The target here is the 2'-5' RNA ligase from *Mesorhizobium*, a member of an enzyme family named for joining RNA through 2'-5' linkages. The sequence shown may be one domain of it.

Target sequence: MNELPTFNTAENGQTSFNWHERNRRRRTDRLFFCHLMEGTIADPVALQATAWRQELGLKGKIIANHISLVGLGDHGGLPDGLVELAHHIGSMIVAKPFDVSFDRLCAFGGGALVLRSSDGNPSLQEFWRNLTAVISDSPLKFFLTKSIEPHITLLRDKVGVPKIRERAINPISWTVRGFALVHSFIQEGRYDVPHHWPLTGQDDARPAM

The binder is a 65-residue minibinder built from three helices.

Starting binder sequence: MKSNAENLKEIEEADAKFRAEMIEIIRSNPDLSEEEKKELEKEYAKPSKTFALKVYKKEQAEKAQ

Folding the sequences together gives this model.
């Protein structure tokens, strides 16, 4: 079961003034761009997160399966135009694989225990800027935040996690080779992946050239 | 395999559909003031300066070369 990455600046102590935030009640469907972690990375991270949960006396289900990029809001049924536009946006991205590394365990807002990076994961930041530049040319620009703090949410515990002090960990590193559009069914605790894109550095949308 | 022109058309259709859907949601939102509704509807109603239009302009520039 995947917890929803309601990631925006709120988890970093910043508030988004997106009107969608005031309209989140009665919402069952979340859409977002993310990197889905493959099992060869996710499984060891989940095992380590389980050990940290026990060590720190925390509760909550282990998540540890993605890095959120851009939220596209919570909805009562996904608008067809939103999904179609997000699909086309993702299909226009041209980027090469890039390395990420996470070397800090810390508390974010909303009771989220996360992995983050002391250097901010500059290559992931660059990919995020590429993605947000494309989105900014579309009506989806109203979902954009000013910045991203790349992180992996391990679990949520609104009582225990706020008491956790940040610590260094042995770095967890790998090469990101794709990103996805994810539809999360908030009340059901499950998700679909309407589309996934490999990062190859080639523009698949230009066959005539 | 889709051409840039076919992609542009699909993107323009998705753009128009999304904008119409958002305007309807905005108009029916009880948590927004009438001033906020007017401002948001104005923003979503604007002719698109979308990546669809950007793709079309790029395609036209490539044909001119």
């Amino acid at each position: 079961m995947n917890e929803l990455p309601t990631f925006n600046t709120a988890e970093n102590g910043q508030t988004s003034f997106n009107w969608h935030e005031r309209n989140r009640r009665r919402r069952t469907d979340r859409l977002f761009f993310c990197h889905l972690m493959e099992g060869t990375i996710a499984d060891p991270v989940a095992l380590q997160a389980t050990a940290w949960r026990q060590e720190l006396g925390l509760k909550g289900k282990i998540i540890a399966n993605h890095i959120s990029l851009v939220g596209l809001g919570d909805h009562g049924g996904l608008p067809d135009g939103l999904v179609e536009l997000a699909h086309h946006i993702g299909s226009m991205i041209v980027a090469k694989p890039f390395d990420v590394s996470f070397d800090r365990l810390c508390a974010f807002g909303g009771g989220a225990l996360v992995l983050r990076s002391s250097d901010g994961n500059p290559s992931l930041q660059e990919f995020w800027r590429n993605l947000t530049a494309v989105i900014s040319d579309s009506p989806l620009k109203f979902f954009l935040t000013k910045s991203i703090e790349p992180h992996i949410t391990l679990l949520r515990d609104k009582v225990g996690v706020p008491k956790i002090r940040e610590r260094a960990i042995n770095p967890i590193s790998w090469t990101v080779r794709g990103f996805a559009l994810v539809h999360s069914f908030i009340q059901e605790g499950r998700y679909d992946v309407p589309h996934h894109w490999p990062l190859t550095g080639q523009d698949d949308a230009r066959p005539a050239m | 395999m889709k051409s840039n022109a076919e992609n542009l058309k699909e993107i323009e259709e998705a753009d128009a559909k999304f904008r119409a859907e958002m305007i309807e949601i905005i108009r029916s939102n009880p948590d927004l003031s009438e001033e906020e509704k007017k401002e948001l509807e104005k923003e979503y109603a604007k002719p698109s300066k979308t990546f669809a239009l950007k793709v079309y302009k790029k395609e036209q520039a490539e044909k001119a070369q």

Helix 1 of the binder did most of the work. Its Phe18 sat among the target's Gly81, Leu82, Leu85, Pro139 and Leu140, while Lys17 lay against Asp80 and paired with the opposite charge of Glu84. Glu21 touched Pro79 and hydrogen-bonded to the backbone of Asp80 and Gly81, though its negative charge sat close to Asp80's own. Further along, Met22, Ile25 and Ile26 met the target's Trp19, joined by Leu32 from a loop and Leu40 and Tyr44 from helix 2. On helix 3, Phe51 rested on Leu85, Ile89, Asp137 and Ser138, and Lys54 formed a salt bridge with Asp137. Every structure and every verdict below was computed by a model judging predicted interfaces; nothing was measured at the bench.

The first trial paired D15N, on helix 1, with L32E, in the loop after it. With the working design as the baseline, the pair was predicted to lower affinity for the target. Asp15 had made only slight contact with Leu85 and Pro139, whereas Leu32 had lain against Trp19. The model could not place the variant reliably, so its new contacts are unknown. A charged glutamate probably suits the greasy face of Trp19 less well than leucine, but the two changes were not separated. The working design stayed as it was.

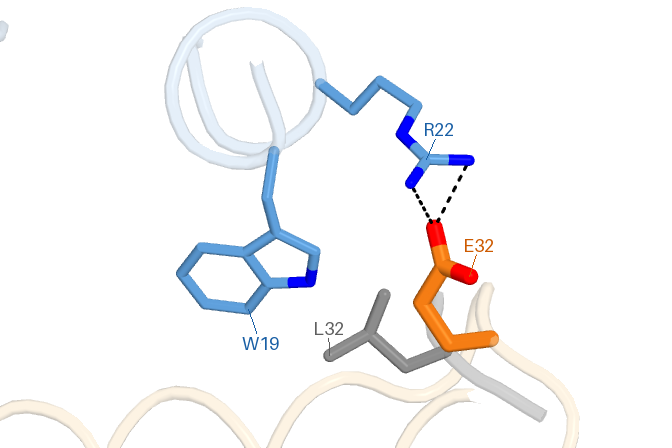
L32E beside the target's Trp19 and Arg22, with the old side chain in gray, the new one in orange and the target's residues in blue. Dashes in these pictures mark polar contacts in a single prediction; the discussion ignores those that don't recur across predictions.

The second trial combined I25F on helix 1 with Y44H on helix 2. The variant was scored, and the predicted verdict was detrimental. Ile25 had touched Trp19; Tyr44 had touched both Trp19 and Phe142 and hydrogen-bonded to Trp19. Again no dependable pose emerged, so the contacts cannot say which change hurt. Extra aromatic bulk at 25 at least brought no visible rescue, and both substitutions were dropped.

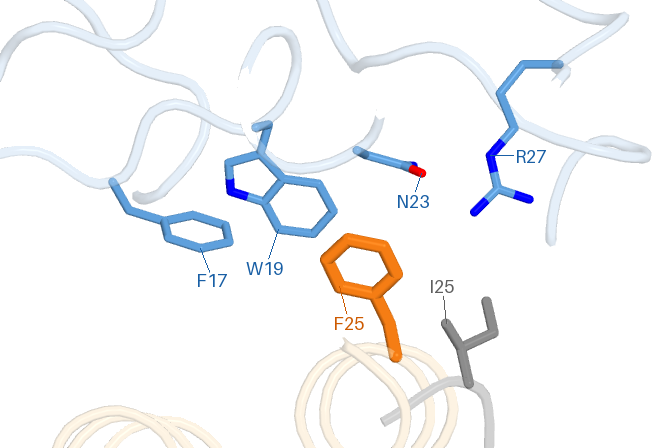
I25F near the target's Phe17, Trp19, Asn23 and Arg27.

Next came F18M, at the center of helix 1's contact surface, with E36D on helix 2. Predicted affinity for the target worsened. Phe18 had filled a largely nonpolar patch, and Glu36 had held a salt bridge with the target's Arg22. Methionine is also greasy but lacks the aromatic ring, and aspartate keeps the charge on a shorter side chain. Either loss could have mattered; with the variant's pose uncertain, the trial does not tell them apart. The earlier residues remained.

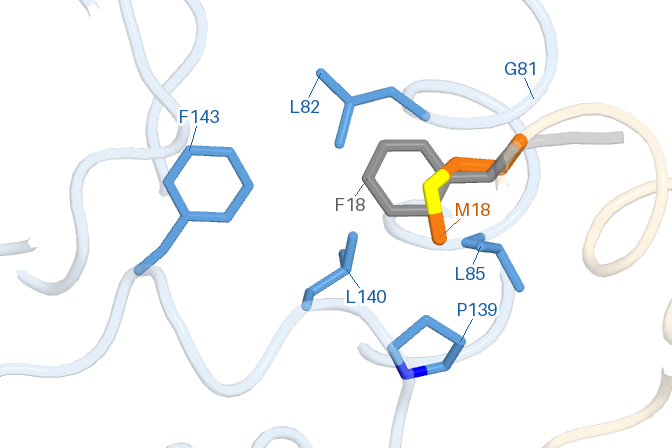
F18M among the target's Gly81, Leu82, Leu85, Pro139, Leu140 and Phe143.

The fourth trial changed one residue at the start of helix 3, T50K. In summary, it was a predicted improvement. Thr50 had hardly reached Asp137, while Lys50 lay directly against it. A positive side chain beside a negative one is the likely reason. Phe18 also gained contacts with Pro79 and Phe143 and a backbone-to-backbone hydrogen bond with Asp80, though Glu21 lost its bond to Gly81. T50K joined the working design.

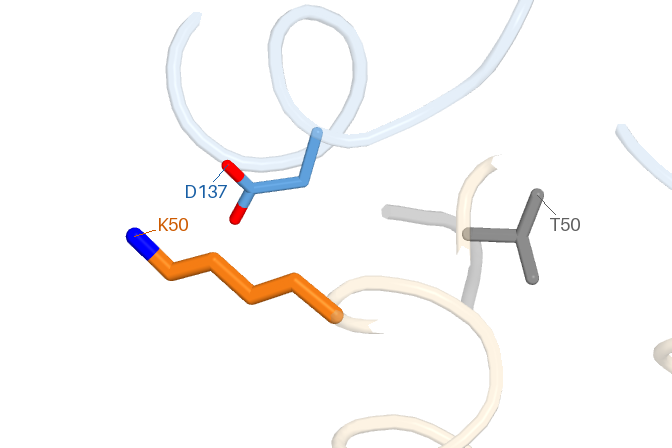
T50K beside the target's Asp137, with the old binder laid onto the new pose.

K54R, on helix 3, was then tried with Q65D at the binder's tail. Against the working design, the pair was predicted to keep affinity for the target at baseline. Arg54 preserved the salt bridge with Asp137 and the contact with Met92, and added Val134. Residue 65 went from a faint touch on Arg206 to no steady contact. Keeping the positive charge at 54 may explain the small effect. Neither substitution was carried forward.

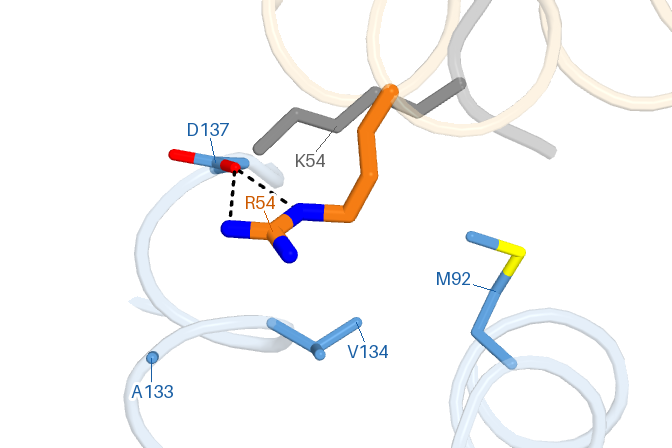
K54R near the target's Met92, Ala133, Val134 and Asp137.

The sixth trial put D15G and K17E together on helix 1. The variant was scored, and the predicted verdict was strongly detrimental. Lys17 had rested on Asp80; glutamate there would bring negative charge toward a negative residue, a plausible cause of the large drop. Asp15 had contributed little contact, but glycine can loosen a helix, so its share remains open. The pose was too uncertain to settle the matter, and the working design was unchanged.

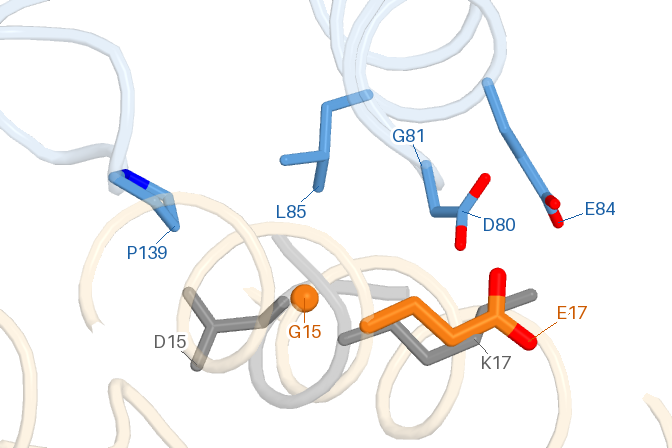
K17E and D15G near the target's Asp80, Gly81, Glu84, Leu85 and Pro139.

E21S, on helix 1, was paired with L40K on helix 2. Predicted affinity for the target improved. Ser21 kept the contact with Pro79 and the hydrogen bond to Asp80's backbone while removing the nearby like charge, which probably helped. Lys40 still lay against Trp19, as Leu40 had. Elsewhere, Glu10 gained a hydrogen bond to His88 and Ser48 one to the backbone of Asp137. The trial cannot divide the credit, but both substitutions entered the working design.

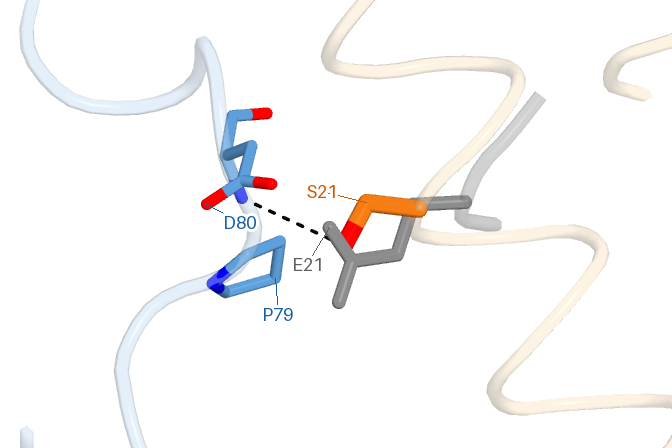
E21S beside the target's Pro79 and Asp80.

The eighth trial joined S21Y on helix 1 with Y44S on helix 2. In summary, it was a large predicted setback. Tyr21 found a hydrogen bond to His75 and kept Pro79, but gave up the one to Asp80's backbone. Ser44 lost Tyr44's contact with Phe142, and the whole binder shifted. A bulky residue at 21 and a small one at 44 may both have fitted poorly, though their effects were not isolated. Ser21 and Tyr44 stayed.

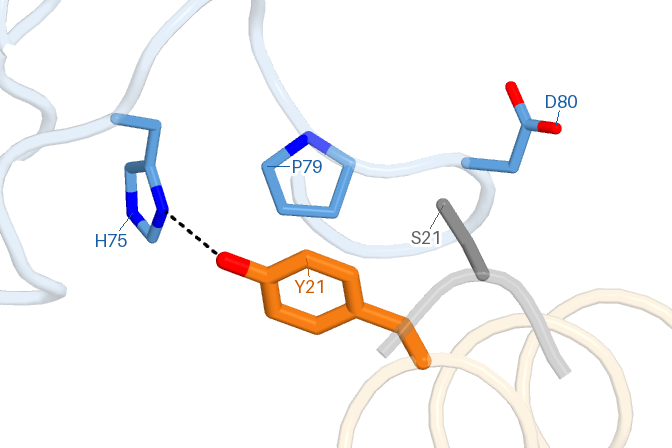
S21Y near the target's His75, Pro79 and Asp80.

E43R on helix 2 was tested with S48F in the loop leading to helix 3. With the working design as the baseline, the pair was predicted to raise affinity for the target. Arg43 still touched Phe142. Phe48 gave up Ser48's hydrogen bond to Asp137's backbone but kept Ser138 and Pro139 and added Lys141 and Phe142. That broader, aromatic contact is a likely contributor, although the arginine came with it. Both were carried forward.

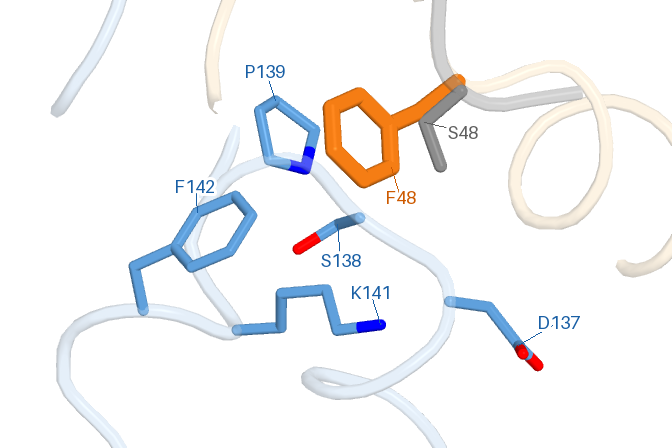
S48F among the target's Asp137, Ser138, Pro139, Lys141 and Phe142.

The tenth trial was K58N alone, on helix 3. The variant was scored, and the predicted verdict was inconsequential. Lys58 had hydrogen-bonded to the backbone of Ser91; Asn58 only grazed Met92 and Asp203. Losing that bond evidently cost little in the model, and a new contact between the binder's Asn29 and Trp19 does not clearly account for it. Lys58 was retained.

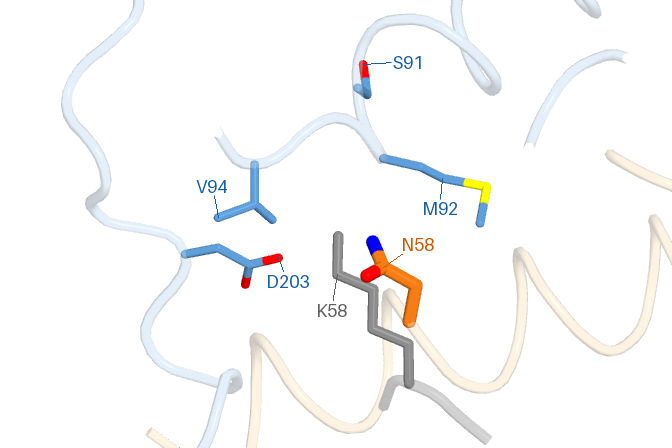
K58N near the target's Ser91, Met92, Val94 and Asp203.

F48Y, another single substitution, came next. Predicted affinity for the target worsened. Tyr48 gained a hydrogen bond to Lys141 and a contact with Asp137, but lost Phe142. The added hydroxyl makes the side chain more polar, which may suit this partly greasy spot less well. Phe48 held its place.

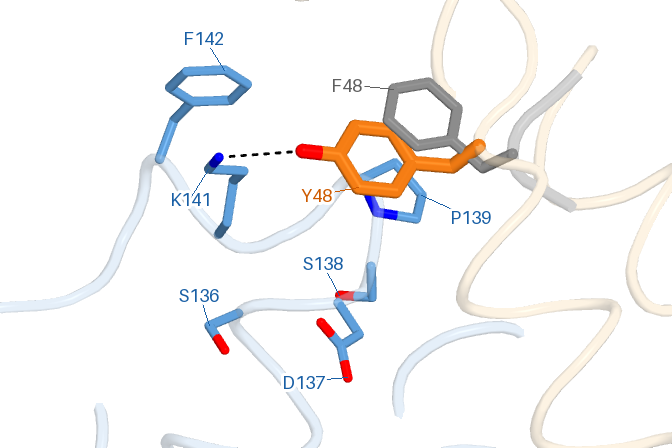
F48Y among the target's Ser136, Asp137, Ser138, Pro139, Lys141 and Phe142.

The twelfth trial combined F18E on helix 1 with K58G on helix 3. In summary, it was a large predicted setback. Phe18 had touched seven target residues, including Leu82, Leu85, Leu140 and Phe143. A charged glutamate is a poor match for that greasy patch and the likelier culprit, since losing Lys58's side chain to asparagine had cost little. Glycine is a different change, however, and the pose was unreliable. The working design kept Phe18 and Lys58.

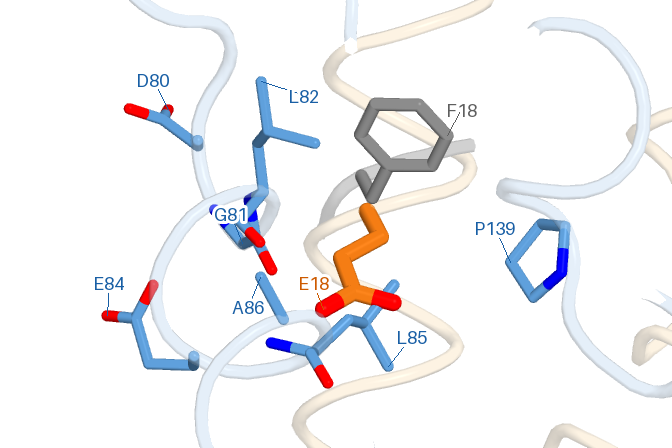
F18E near the target's Asp80, Gly81, Leu82, Glu84, Leu85, Ala86 and Pro139, with the variant laid onto the earlier design's pose.

F48Y returned, this time with R43K on helix 2. Against the working design, the pair was predicted to lower affinity for the target. Lys43 kept the contact with Phe142. Tyr48 again lost Phe142, now hydrogen-bonding to the backbone of Ser136. Since F48Y had already been unfavorable alone, it may explain this result too; lysine's own effect is unknown. Arg43 and Phe48 remained.

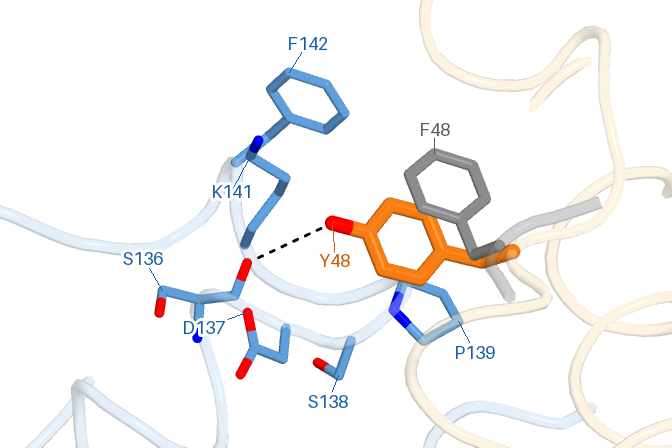
F48Y, tried with R43K, among the target's Ser136, Asp137, Ser138, Pro139, Lys141 and Phe142.

The fourteenth trial was F51N, on helix 3. The variant was scored, and the predicted verdict was inconsequential. That is surprising: Phe51 had touched six target residues, including Ile89, Met92 and Val134, and Asn51 held none steadily. The binder shifted, bringing Ala14 to Glu84 and Asp15 to Pro139, but these modest gains do not explain the tie. Phe51 was kept.

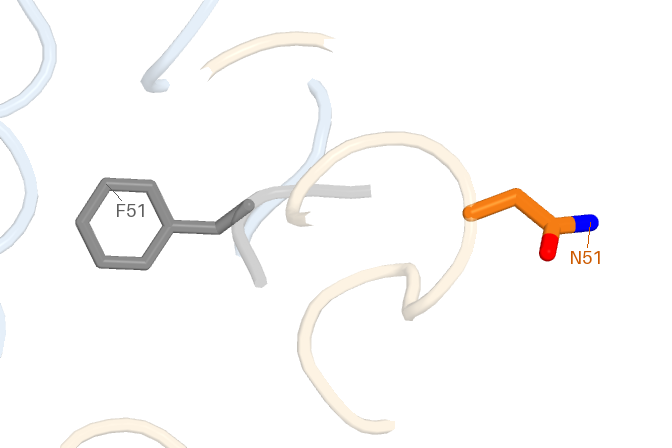
F51N with the old binder laid onto the new pose, where no target residue is close enough to be drawn.

S21T and I25P, both on helix 1, were tried together. Predicted affinity for the target worsened by a wide margin. Thr21 kept Pro79 but lost the hydrogen bond to Asp80's backbone, and Pro25 lost Ile25's contact with Pro79. Proline tends to disrupt helices, making it the likelier cause, though threonine's part was not tested alone. Neither was adopted.

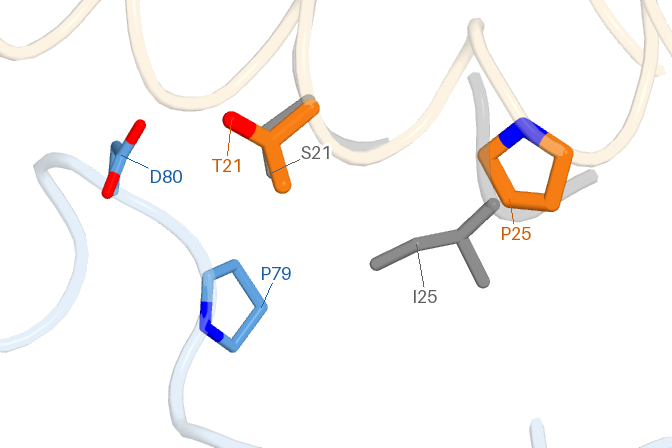
S21T and I25P near the target's Pro79 and Asp80.

The last trial paired N4S, near the start of helix 1, with R43L on helix 2. In summary, it was a predicted improvement. Residue 4 had no steady target contact before or after. Leu43 stayed on Phe142, where an uncharged, greasy side chain plausibly suits the aromatic ring better than arginine, and Met22 regained Trp19. Both substitutions were carried forward.

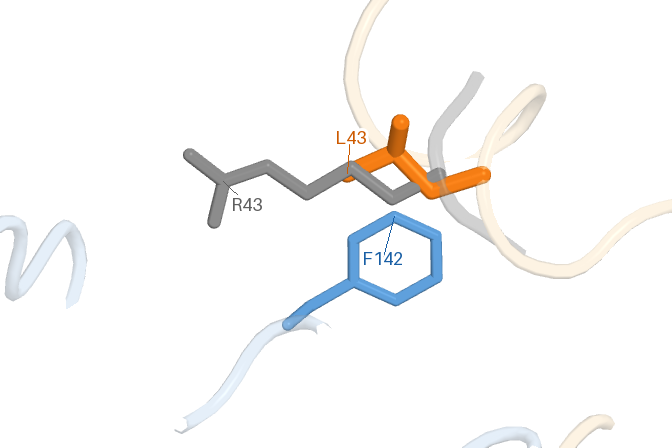
R43L beside the target's Phe142.

That made this last variant the best design overall, predicted to be far better than the start, with a confidently modelled interface.

Final binder sequence: MKSSAENLKEIEEADAKFRASMIEIIRSNPDLSEEEKKEKEKLYAKPFKKFALKVYKKEQAEKAQ

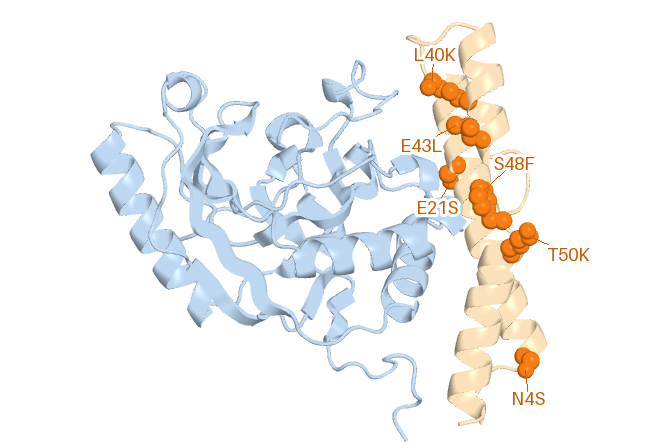
The whole final complex, with the target in pale blue, the binder in pale orange and the side chains that differ from the start as orange spheres.

What does this target want from a binder? The predictions favor a large aromatic residue at binder position 18, set against Leu82, Leu85, Leu140 and Phe143; methionine and glutamate both fared worse there, though each had a companion change. Position 48 gives a cleaner lesson: phenylalanine was favored over tyrosine in a direct comparison. Leucine at 43 looks suited to Phe142, with the caveat that N4S came with it.

Around the target's acidic residues, charge matters. Lysine at 50 was favored on its own beside Asp137, and lysine or arginine at 54 can pair with that same residue. Lysine at 17 looks right near Asp80, and glutamate there is best avoided. At 21, small serine was the best choice tried, reaching Asp80's backbone without adding negative charge. Near Trp19, greasy residues such as Met22 and Ile26 fit well, yet Lys40 was tolerated too. Proline within helix 1 looks risky. Positions 51 and 58 seem more forgiving than their contacts suggest, a reminder that a longer list of contacts does not always mean stronger predicted binding.